The target is a PatA-like N-terminal domain-containing protein from Chloracidobacterium.

Target sequence: MATSGNLADLDLLTLTQILCRAGRLAALELVQDEQRGWIYFENGRVVHATLNTLAGEPALLALLRWQAGQFRIMPGFYAPDQTLELSWPELTALVLNLPSGKWNVP

Starting minibinder sequence: MSEGEMSEKELAEIILEVLKEMNREVGVDNPEEMEKLRKLLEEDNMEEFMKLAKKYIHILARKEMQ

Co-folded model of the target and the binder:
Amino acid sequence: MATSGNLADLDLLTLTQILCRAGRLAALELVQDEQRGWIYFENGRVVHATLNTLAGEPALLALLRWQAGQFRIMPGFYAPDQTLELSWPELTALVLNLPSGKWNVP
Amino acid sequence: MSEGEMSEKELAEIILEVLKEMNREVGVDNPEEMEKLRKLLEEDNMEEFMKLAKKYIHILARKEMQ
Repeated sequence: MATSGNLADLDLLTLTQILCRAGRLAALELVQDEQRGWIYFENGRVVHATLNTLAGEPALLALLRWQAGQFRIMPGFYAPDQTLELSWPELTALVLNLPSGKWNVP
Repeated sequence: MSEGEMSEKELAEIILEVLKEMNREVGVDNPEEMEKLRKLLEEDNMEEFMKLAKKYIHILARKEMQ
């Protein structure tokens, strides 16, 4: 059965904005094919990200390119590390600087 | 062990709260748009809710950065 947590329905930029602005302690799990990533939100900021063995900004940038995949939101999950400190305006600026054509390439 | 994942309806309610805060921060008054979103949530029309909410979040986020 299809789940309600599909990035095709609610893109990652929108999700991260929502979670940052809501100020909730949460982790966002992202799965595409055999790749699994996490983005951690604490106090309205992205504080950590992972994608397989990547961590920090490289992981976050790779995840932000995803156009498809499944997501789950886990309230109350603390980050296992602190590698980032990005507010929602900084996240938005980061994504707006990505070429839009790259979002359509796997 | 439970993952404790958030439901789609819970996410939709959070989105409404976020939009209200964004409207307030940028000084936008859009009661017709907010009512449209509320009706979609009441009708359990999550697909259209998410489409419209995404549009408004993008519009408001751009205003905040300007």

Every structure and binding outcome here is a computed prediction, and none has been measured in an experiment.

## Position 61

Give a verdict on arginine in place of the binder's Ala61: tighter, looser, or the same predicted binding?

About the same. In helix 3, alanine only grazes the target's Gln17 and Arg21. The longer arginine reaches target Leu13 and hydrogen-bonds to Thr14 and Gln17, but binder Lys54 loses its packing against Thr14. The gains and loss may cancel. The starting design remains the incumbent, the best design so far.

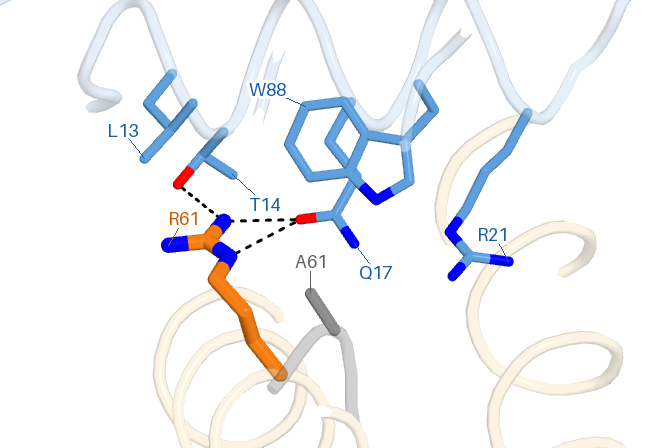
Arginine (new, orange) in place of binder Ala61 (old, gray), with target residues in blue, including Leu13, Thr14 and Gln17. Only one of the repeated predictions is pictured each time, with dashes for its possible hydrogen bonds; a bond that most other predictions lack is treated as absent in the text.

## Position 22

What's the verdict on aspartate in place of the binder's Met22?

Neutral, with predicted binding essentially unchanged. This helix 1 residue trades packing against the target's Arg21 for a salt bridge with it, while other contacts rearrange. Arginine offers both a hydrocarbon stem and a charged tip, which may explain why either partner serves. The incumbent stays.

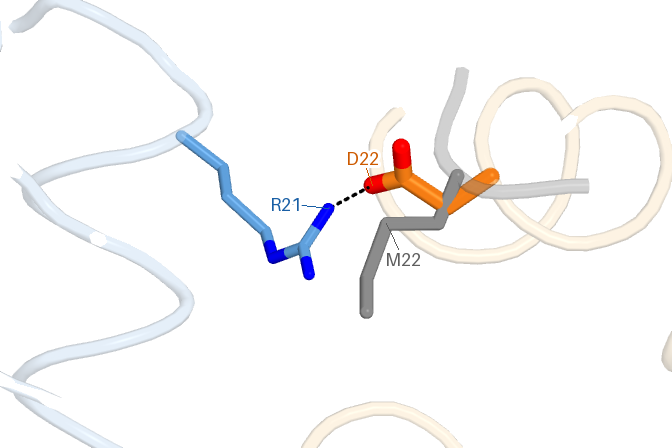
Aspartate in place of binder Met22, with target Arg21.

## Positions 15 and 18

Are glutamate in place of the binder's Ile15 and arginine in place of its Val18 likely to harm binding?

Yes, predicted binding is far weaker. In helix 1, Ile15 lies against the target's Ile18, and Val18 against its Arg21 and Ala22. The variant cannot be placed reliably, so its contacts are unknown. Burying charges on this largely nonpolar patch is plausibly costly, though neither swap can be blamed alone. Both are dropped.

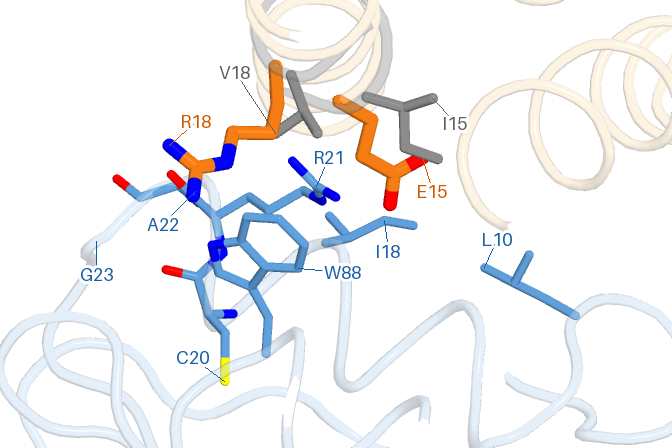
Glutamate and arginine in place of binder Ile15 and Val18, laid onto the earlier pose near target Ile18, Arg21 and Ala22.

## Position 33

Should phenylalanine in place of the binder's Glu33 be avoided?

Not necessarily; it is predicted to be neutral. Neither side chain at this helix 2 position keeps contact with the target, so the ring presumably has nothing there to grip. Binder Glu5 gains a contact with target Thr3 to no evident benefit, and the incumbent stands.

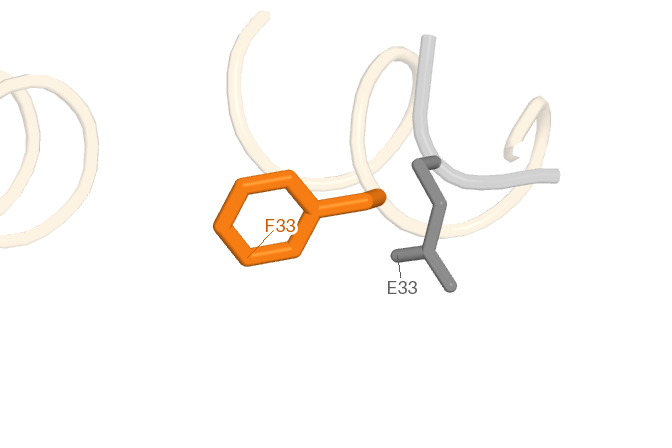
Phenylalanine in place of binder Glu33, with no target residue close enough to show.

## Positions 11 and 18

Is the interaction likely to be reinforced by asparagine in place of the binder's Leu11 and leucine in place of its Val18?

No, it is predicted to be undermined. Leu11, in helix 1, normally nestles against the target's Phe71 and Ile73, and this variant has no dependable pose. A polar amide may suit that oily surface poorly, or the larger leucine at 18 may crowd target Arg21 and Ala22. Neither swap is kept.

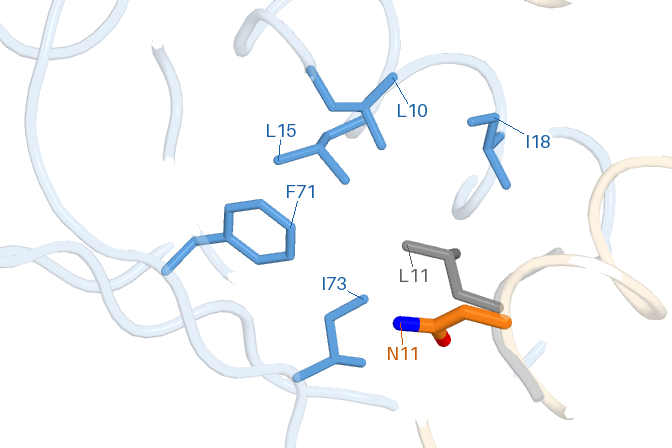
Asparagine in place of binder Leu11, laid onto the earlier pose near target Leu15, Phe71 and Ile73.

## Position 50

Will the target be bound less tightly with tyrosine in place of the binder's Met50?

No, much more tightly, according to the prediction. From helix 3, methionine only brushes the target's loop residues Asp9 and Leu10, whereas tyrosine rests against both. Its broad, rigid ring probably covers this surface better than a flexible chain. Binder Met22 also moves from target Arg21 to Trp88. This variant becomes the incumbent.

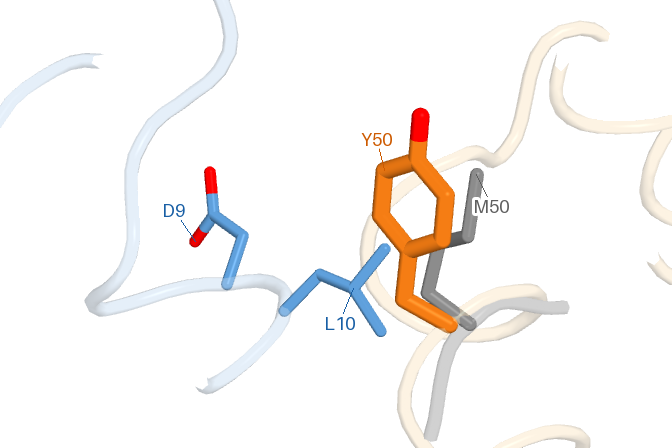
Tyrosine in place of binder Met50, with target Asp9 and Leu10.

## Position 50 again

Give a verdict on leucine in place of the binder's Tyr50: tighter, looser, or the same?

Much looser in the model. Leucine keeps the contact with target Leu10 but not Asp9. Binder Met22 returns from target Trp88 to Arg21, and binder Leu11 and Met65 lose target Leu15 and Pro89, respectively. Since methionine also trails tyrosine, hydrophobicity alone seems insufficient, and the ring's shape or reach may matter. Tyr50 stays.

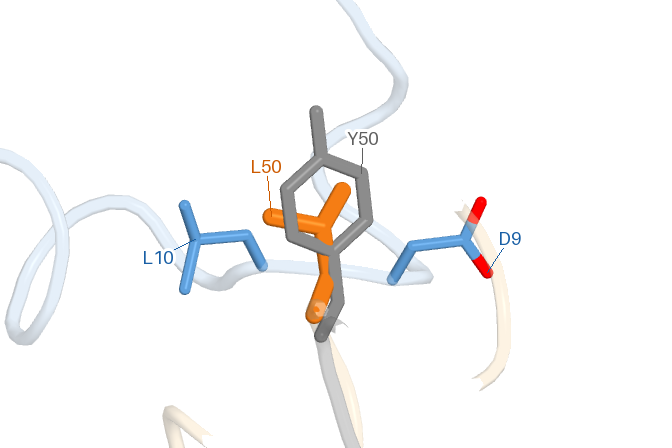
Leucine in place of binder Tyr50, with target Asp9 and Leu10.

## Positions 3 and 51

What's the verdict on proline in place of the binder's Glu3 and arginine in place of its Lys51?

Favourable: predicted binding improves. Neither position, in the opening loop and helix 3 respectively, holds a target contact before or after. Binder Met22 regains target Arg21, but the contacts do little to explain the result. Proline might stiffen the loop, though the credit cannot be divided. Both swaps join Tyr50 in the new incumbent.

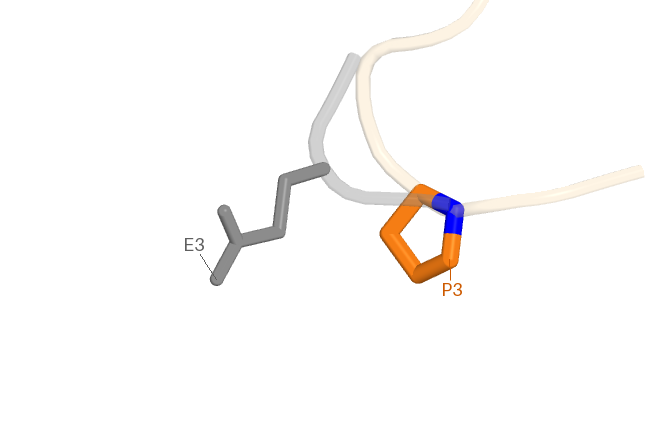
Proline in place of binder Glu3, with no target residue close enough to show.

## Positions 17 and 47

Are lysine in place of the binder's Glu17 and serine in place of its Glu47 likely to be harmful?

Yes, binding is predicted to weaken. Glu17, in helix 1, forms a salt bridge with the target's Arg24, which positively charged lysine cannot replace. In helix 3, Ser47 just grazes target Asp9, where glutamate made no lasting contact. Binder Glu25 also takes over from Glu21 in pairing with target Arg21. Charge reversal is a plausible cost, but it is not tested alone. The incumbent holds.

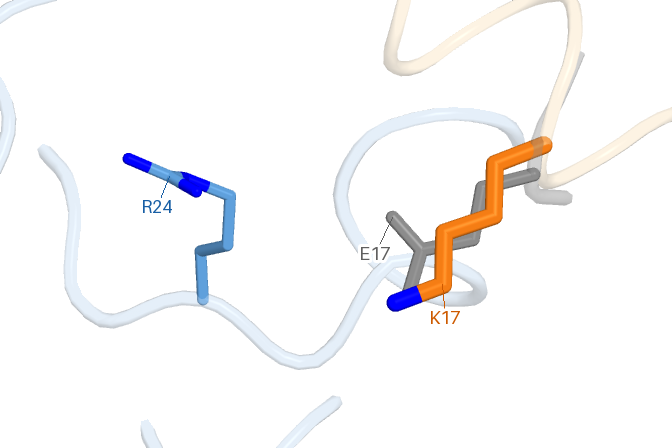
Lysine in place of binder Glu17, with target Arg24.

## Positions 30 and 61

Should tyrosine in place of the binder's Asn30, together with asparagine in place of its Ala61, be avoided?

Yes, predicted binding drops. Loop position 30 stays clear of the target either way. In this incumbent, Ala61 sits against target Trp88; asparagine hydrogen-bonds to target Gln17 instead, and binder Met22 loses Trp88 too. As with arginine at 61, a new hydrogen bond comes without improvement, although Tyr30 could share responsibility here. Both swaps are discarded.

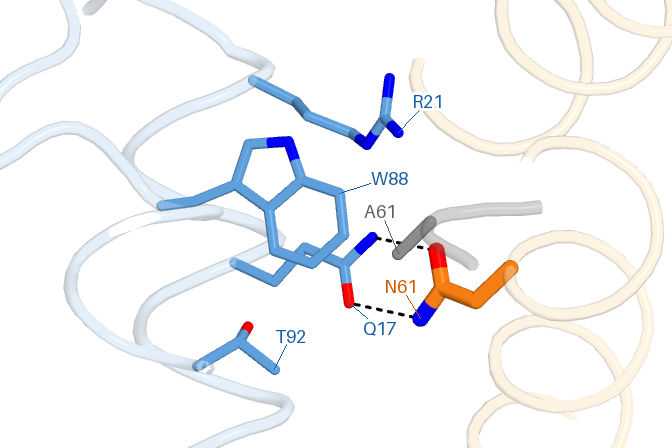
Asparagine in place of binder Ala61, with target Gln17 and Trp88.

## Position 8

Is the interaction likely to be reinforced by alanine in place of the binder's Glu8?

No, it is expected to weaken. Glu8, in helix 1, has no persistent target contact in the incumbent, and alanine only skims target Ser4. The losses lie elsewhere: the salt bridge from binder Glu21 to target Arg21, and the packing of binder Met22 and His58 against target Trp88 and Trp103, respectively. Local contacts do not explain this. Glu8 is retained.

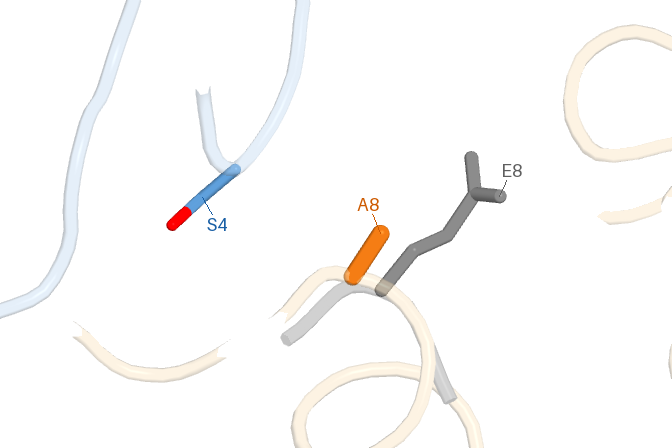
Alanine in place of binder Glu8, with target Ser4.

## Position 47

Will the target be bound less tightly with serine in place of the binder's Glu47 as the only swap?

Yes, less tightly in the prediction. Serine again grazes target Asp9, while binder Glu21, Met22 and Met65 lose target Arg21, Trp88 and Ala93, respectively. Glutamate has no steady target contact to lose, so its role may be indirect, perhaps in supporting helix 3. The earlier paired setback therefore cannot simply be pinned on Lys17. The incumbent is unchanged.

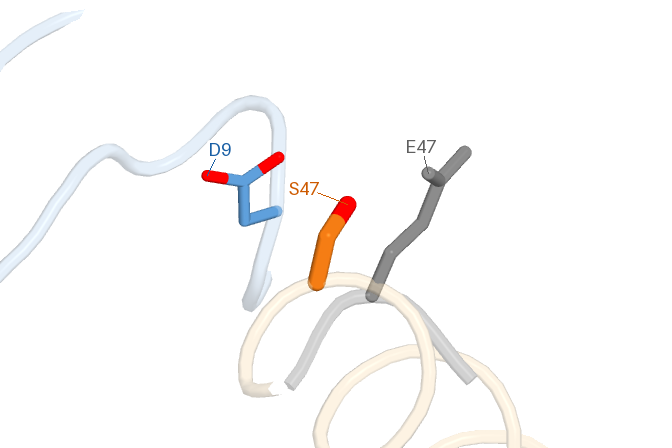
Serine in place of binder Glu47, with target Asp9.

## Positions 4 and 6

Give a verdict on tryptophan in place of both Gly4 and Met6 of the binder: tighter, looser, or the same?

Far looser, as modelled. In the opening loop, Met6 packs against the target's Ile73 and Pro75 and makes a backbone hydrogen bond with Ile73. Trp6 keeps the packing and adds target Leu19 and Arg24, but its backbone bonds to target Thr3 instead. Trp4, like glycine, makes only glancing contact, and binder Glu5 loses its salt bridge with target Arg72. The added bulk may pull the loop out of alignment with the target's strand. Neither swap is kept.

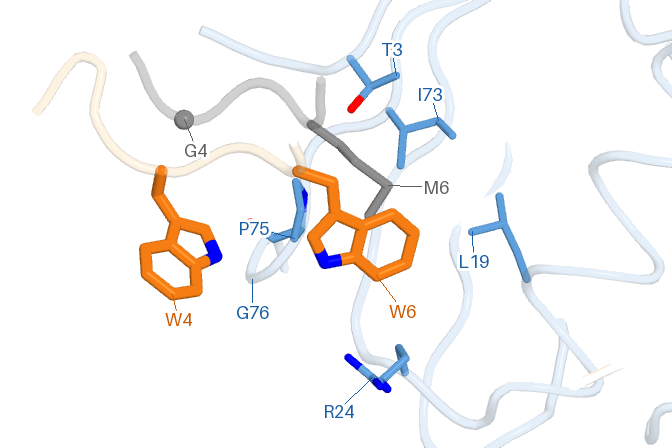
Tryptophans in place of binder Gly4 and Met6, with target Thr3, Arg24, Ile73 and Pro75.

## Positions 8 and 14

What's the verdict on alanine in place of the binder's Glu8 with valine in place of its Ile14?

Unfavourable, with weaker predicted binding. In helix 1, Val14 still leans on target Arg24 as isoleucine does, and Ala8 skims target Ser4. Binder Glu21 and Met22 again lose target Arg21 and Trp88. Ala8 is already unfavourable alone, so this pair says little about valine. The incumbent stays.

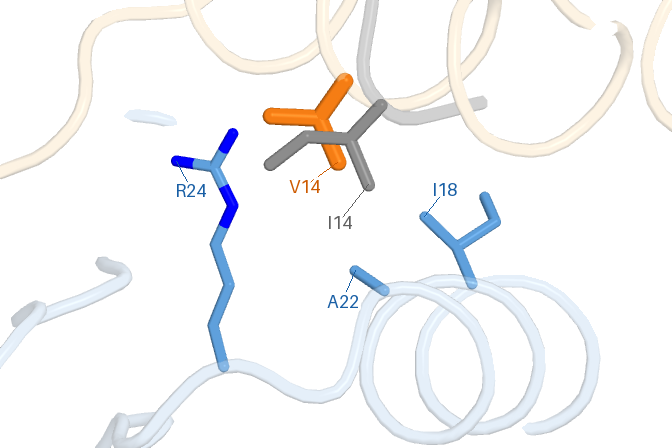
Valine in place of binder Ile14, with target Ile18, Ala22 and Arg24.

## Positions 4 and 6 again

Are aspartate in place of the binder's Gly4 and glutamate in place of its Met6 likely to be harmful?

Yes, the predicted loss is large. Neither acid keeps a target contact, so Met6's packing and backbone bond with target Ile73 vanish. Binder Glu5 lets go of target Arg72, and the binder shifts to a different pose. The nonpolar surface of target Ile73 and Pro75 probably offers charged groups little, and losing glycine's flexibility may also matter. Both swaps are dropped.

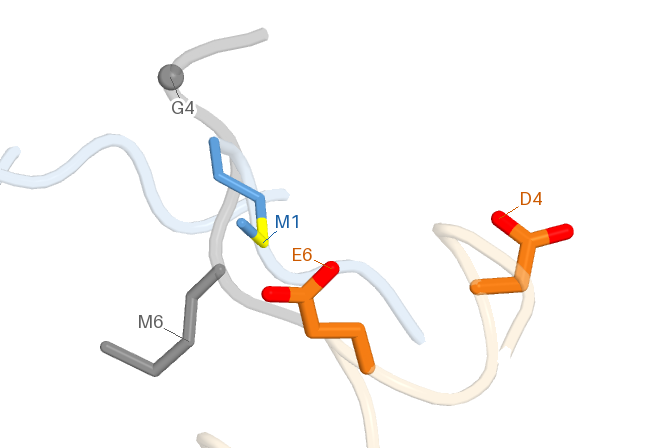
Aspartate and glutamate in place of binder Gly4 and Met6, with the old binder laid onto the new pose near target Met1.

## Positions 15 and 58

Should leucine in place of the binder's Ile15, with tyrosine in place of its His58, be avoided?

Yes, computed binding falls sharply. Leu15 keeps target Ile18 and adds Thr14. In helix 3, His58 hydrogen-bonds to target Thr14 and rests on Trp103; tyrosine instead hydrogen-bonds to Asp11 and packs against Asp11, Leu13 and Leu96. Meanwhile the binder's opening loop loses its salt bridge to target Arg72 and backbone bond to Ile73. Either swap might seat the helices differently at the loop's expense. The incumbent stands.

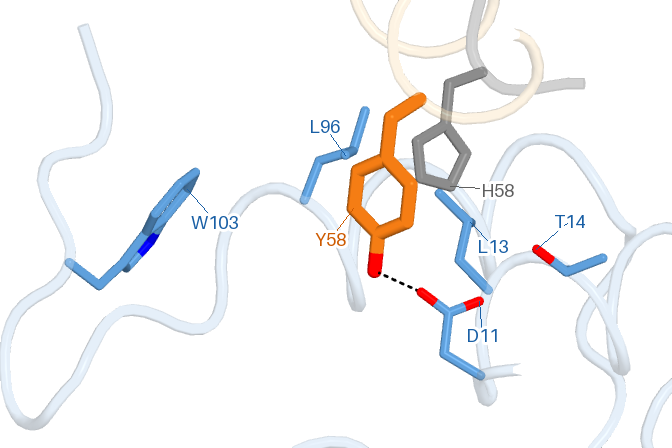
Tyrosine in place of binder His58, with target Asp11, Thr14, Leu96 and Trp103.

## Position 22 again

Is the interaction likely to be reinforced by phenylalanine in place of the binder's Met22?

No, it is predicted to be badly undermined. Methionine now touches both Arg21 and Trp88 of the target, while phenylalanine touches only Arg21. Despite a few new contacts elsewhere, binder Glu17 and Glu21 lose their salt bridges to target Arg24 and Arg21. Since small aspartate is tolerated in the starting design, the trouble may be the ring's rigid bulk. Met22 stays.

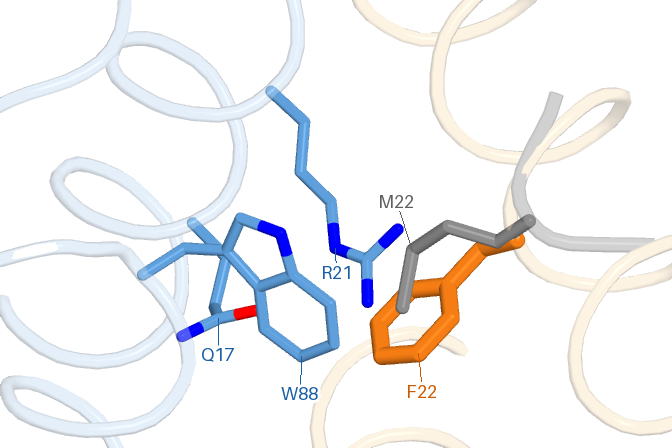
Phenylalanine in place of binder Met22, with target Gln17, Arg21 and Trp88.

## Positions 14 and 50

Will the target be bound less tightly with aspartate in place of the binder's Ile14 and arginine in place of its Tyr50?

Yes, less tightly by prediction. Asp14 exchanges packing on target Arg24 for a salt bridge and touches target Ala22. Arg50 contacts target Leu10, as tyrosine does in this incumbent, but binder Glu5 loses target Arg72. The new salt bridge may not repay the loss of two largely nonpolar side chains, whose separate costs are unresolved. Neither swap is kept.

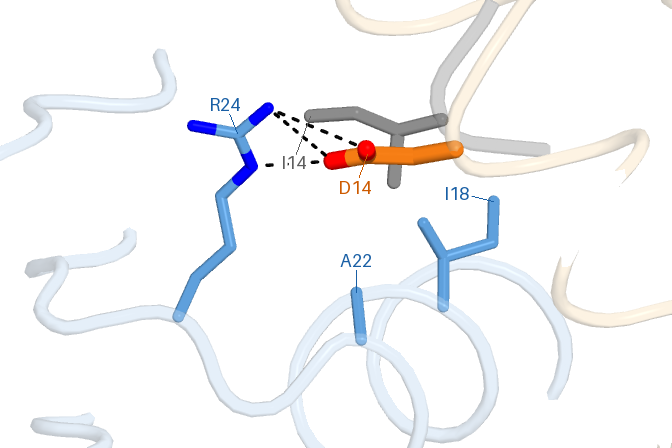
Aspartate in place of binder Ile14, with target Ala22 and Arg24.

## Position 14

Give a verdict on valine in place of the binder's Ile14, on its own: tighter, looser, or the same?

Looser in the prediction. Isoleucine packs against target Arg24, whereas valine, one carbon smaller, here only brushes target Ile18, Ala22 and Arg24. Binder Glu21, Met22 and His58 also lose their respective contacts with target Arg21, Trp88 and Trp103. Isoleucine's extra reach may help seat helix 1, though valine does contact Arg24 when paired with Ala8. Ile14 stays.

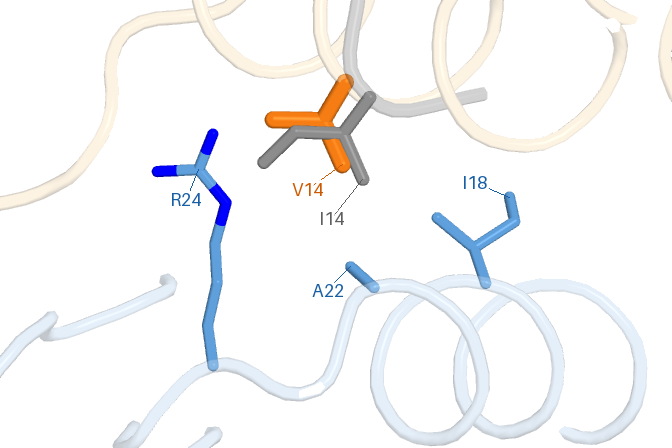
Valine in place of binder Ile14, with target Ile18, Ala22 and Arg24.

## What the predictions favor

The best design overall carries proline in place of Glu3, tyrosine in place of Met50 and arginine in place of Lys51. It is predicted to bind far better than the start, with a confidently modelled interface.

Final sequence: MSPGEMSEKELAEIILEVLKEMNREVGVDNPEEMEKLRKLLEEDNMEEFYRLAKKYIHILARKEMQ

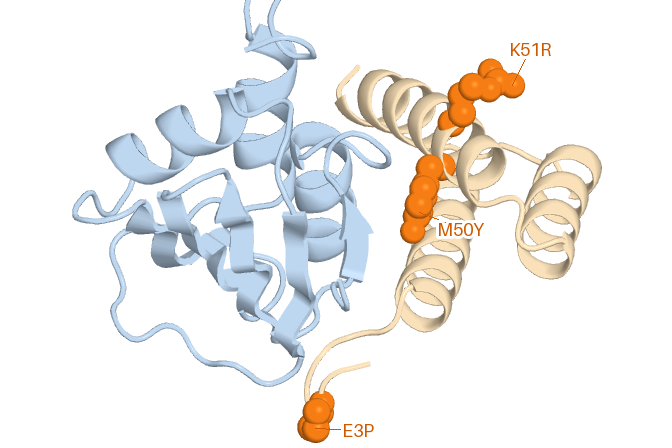
The final complex, with the target pale blue, the binder pale orange and side chains that differ from the start as orange spheres.

The predictions favor a nonpolar face on binder helix 1: Leu11 against target Leu15, Phe71 and Ile73, Ile15 against Ile18, Val18 against Arg21 and Ala22, and Ile14 against Arg24. Binder Glu17 and Glu21 flank it, pairing with target Arg24 and Arg21, while flexible binder Met22 spans target Arg21 and Trp88. The opening loop fares best with Gly4 retained, Glu5 paired with target Arg72, and Met6 bonded through its backbone to target Ile73.

In helix 3, the clearest preference is for tyrosine at 50, over target Leu10. Binder Lys54, His58 and Glu64 supply polar partners for target Asp11, Thr14 and Arg21, respectively, while binder Ala61 and Met65 cover the target helix running from Trp88 to Leu96. Binder Pro3 and Arg51 are favored as a pair.

The predictions argue against phenylalanine at binder position 22, leucine at 50, valine at 14, alanine at 8 and serine at 47, the last two despite there being no steady contact to lose. Paired swaps also caution against polar or charged residues on helix 1's nonpolar face, bulky or acidic residues at 4 and 6, and Leu15 combined with Tyr58. New contacts often bring no predicted gain when established ones are lost along the way.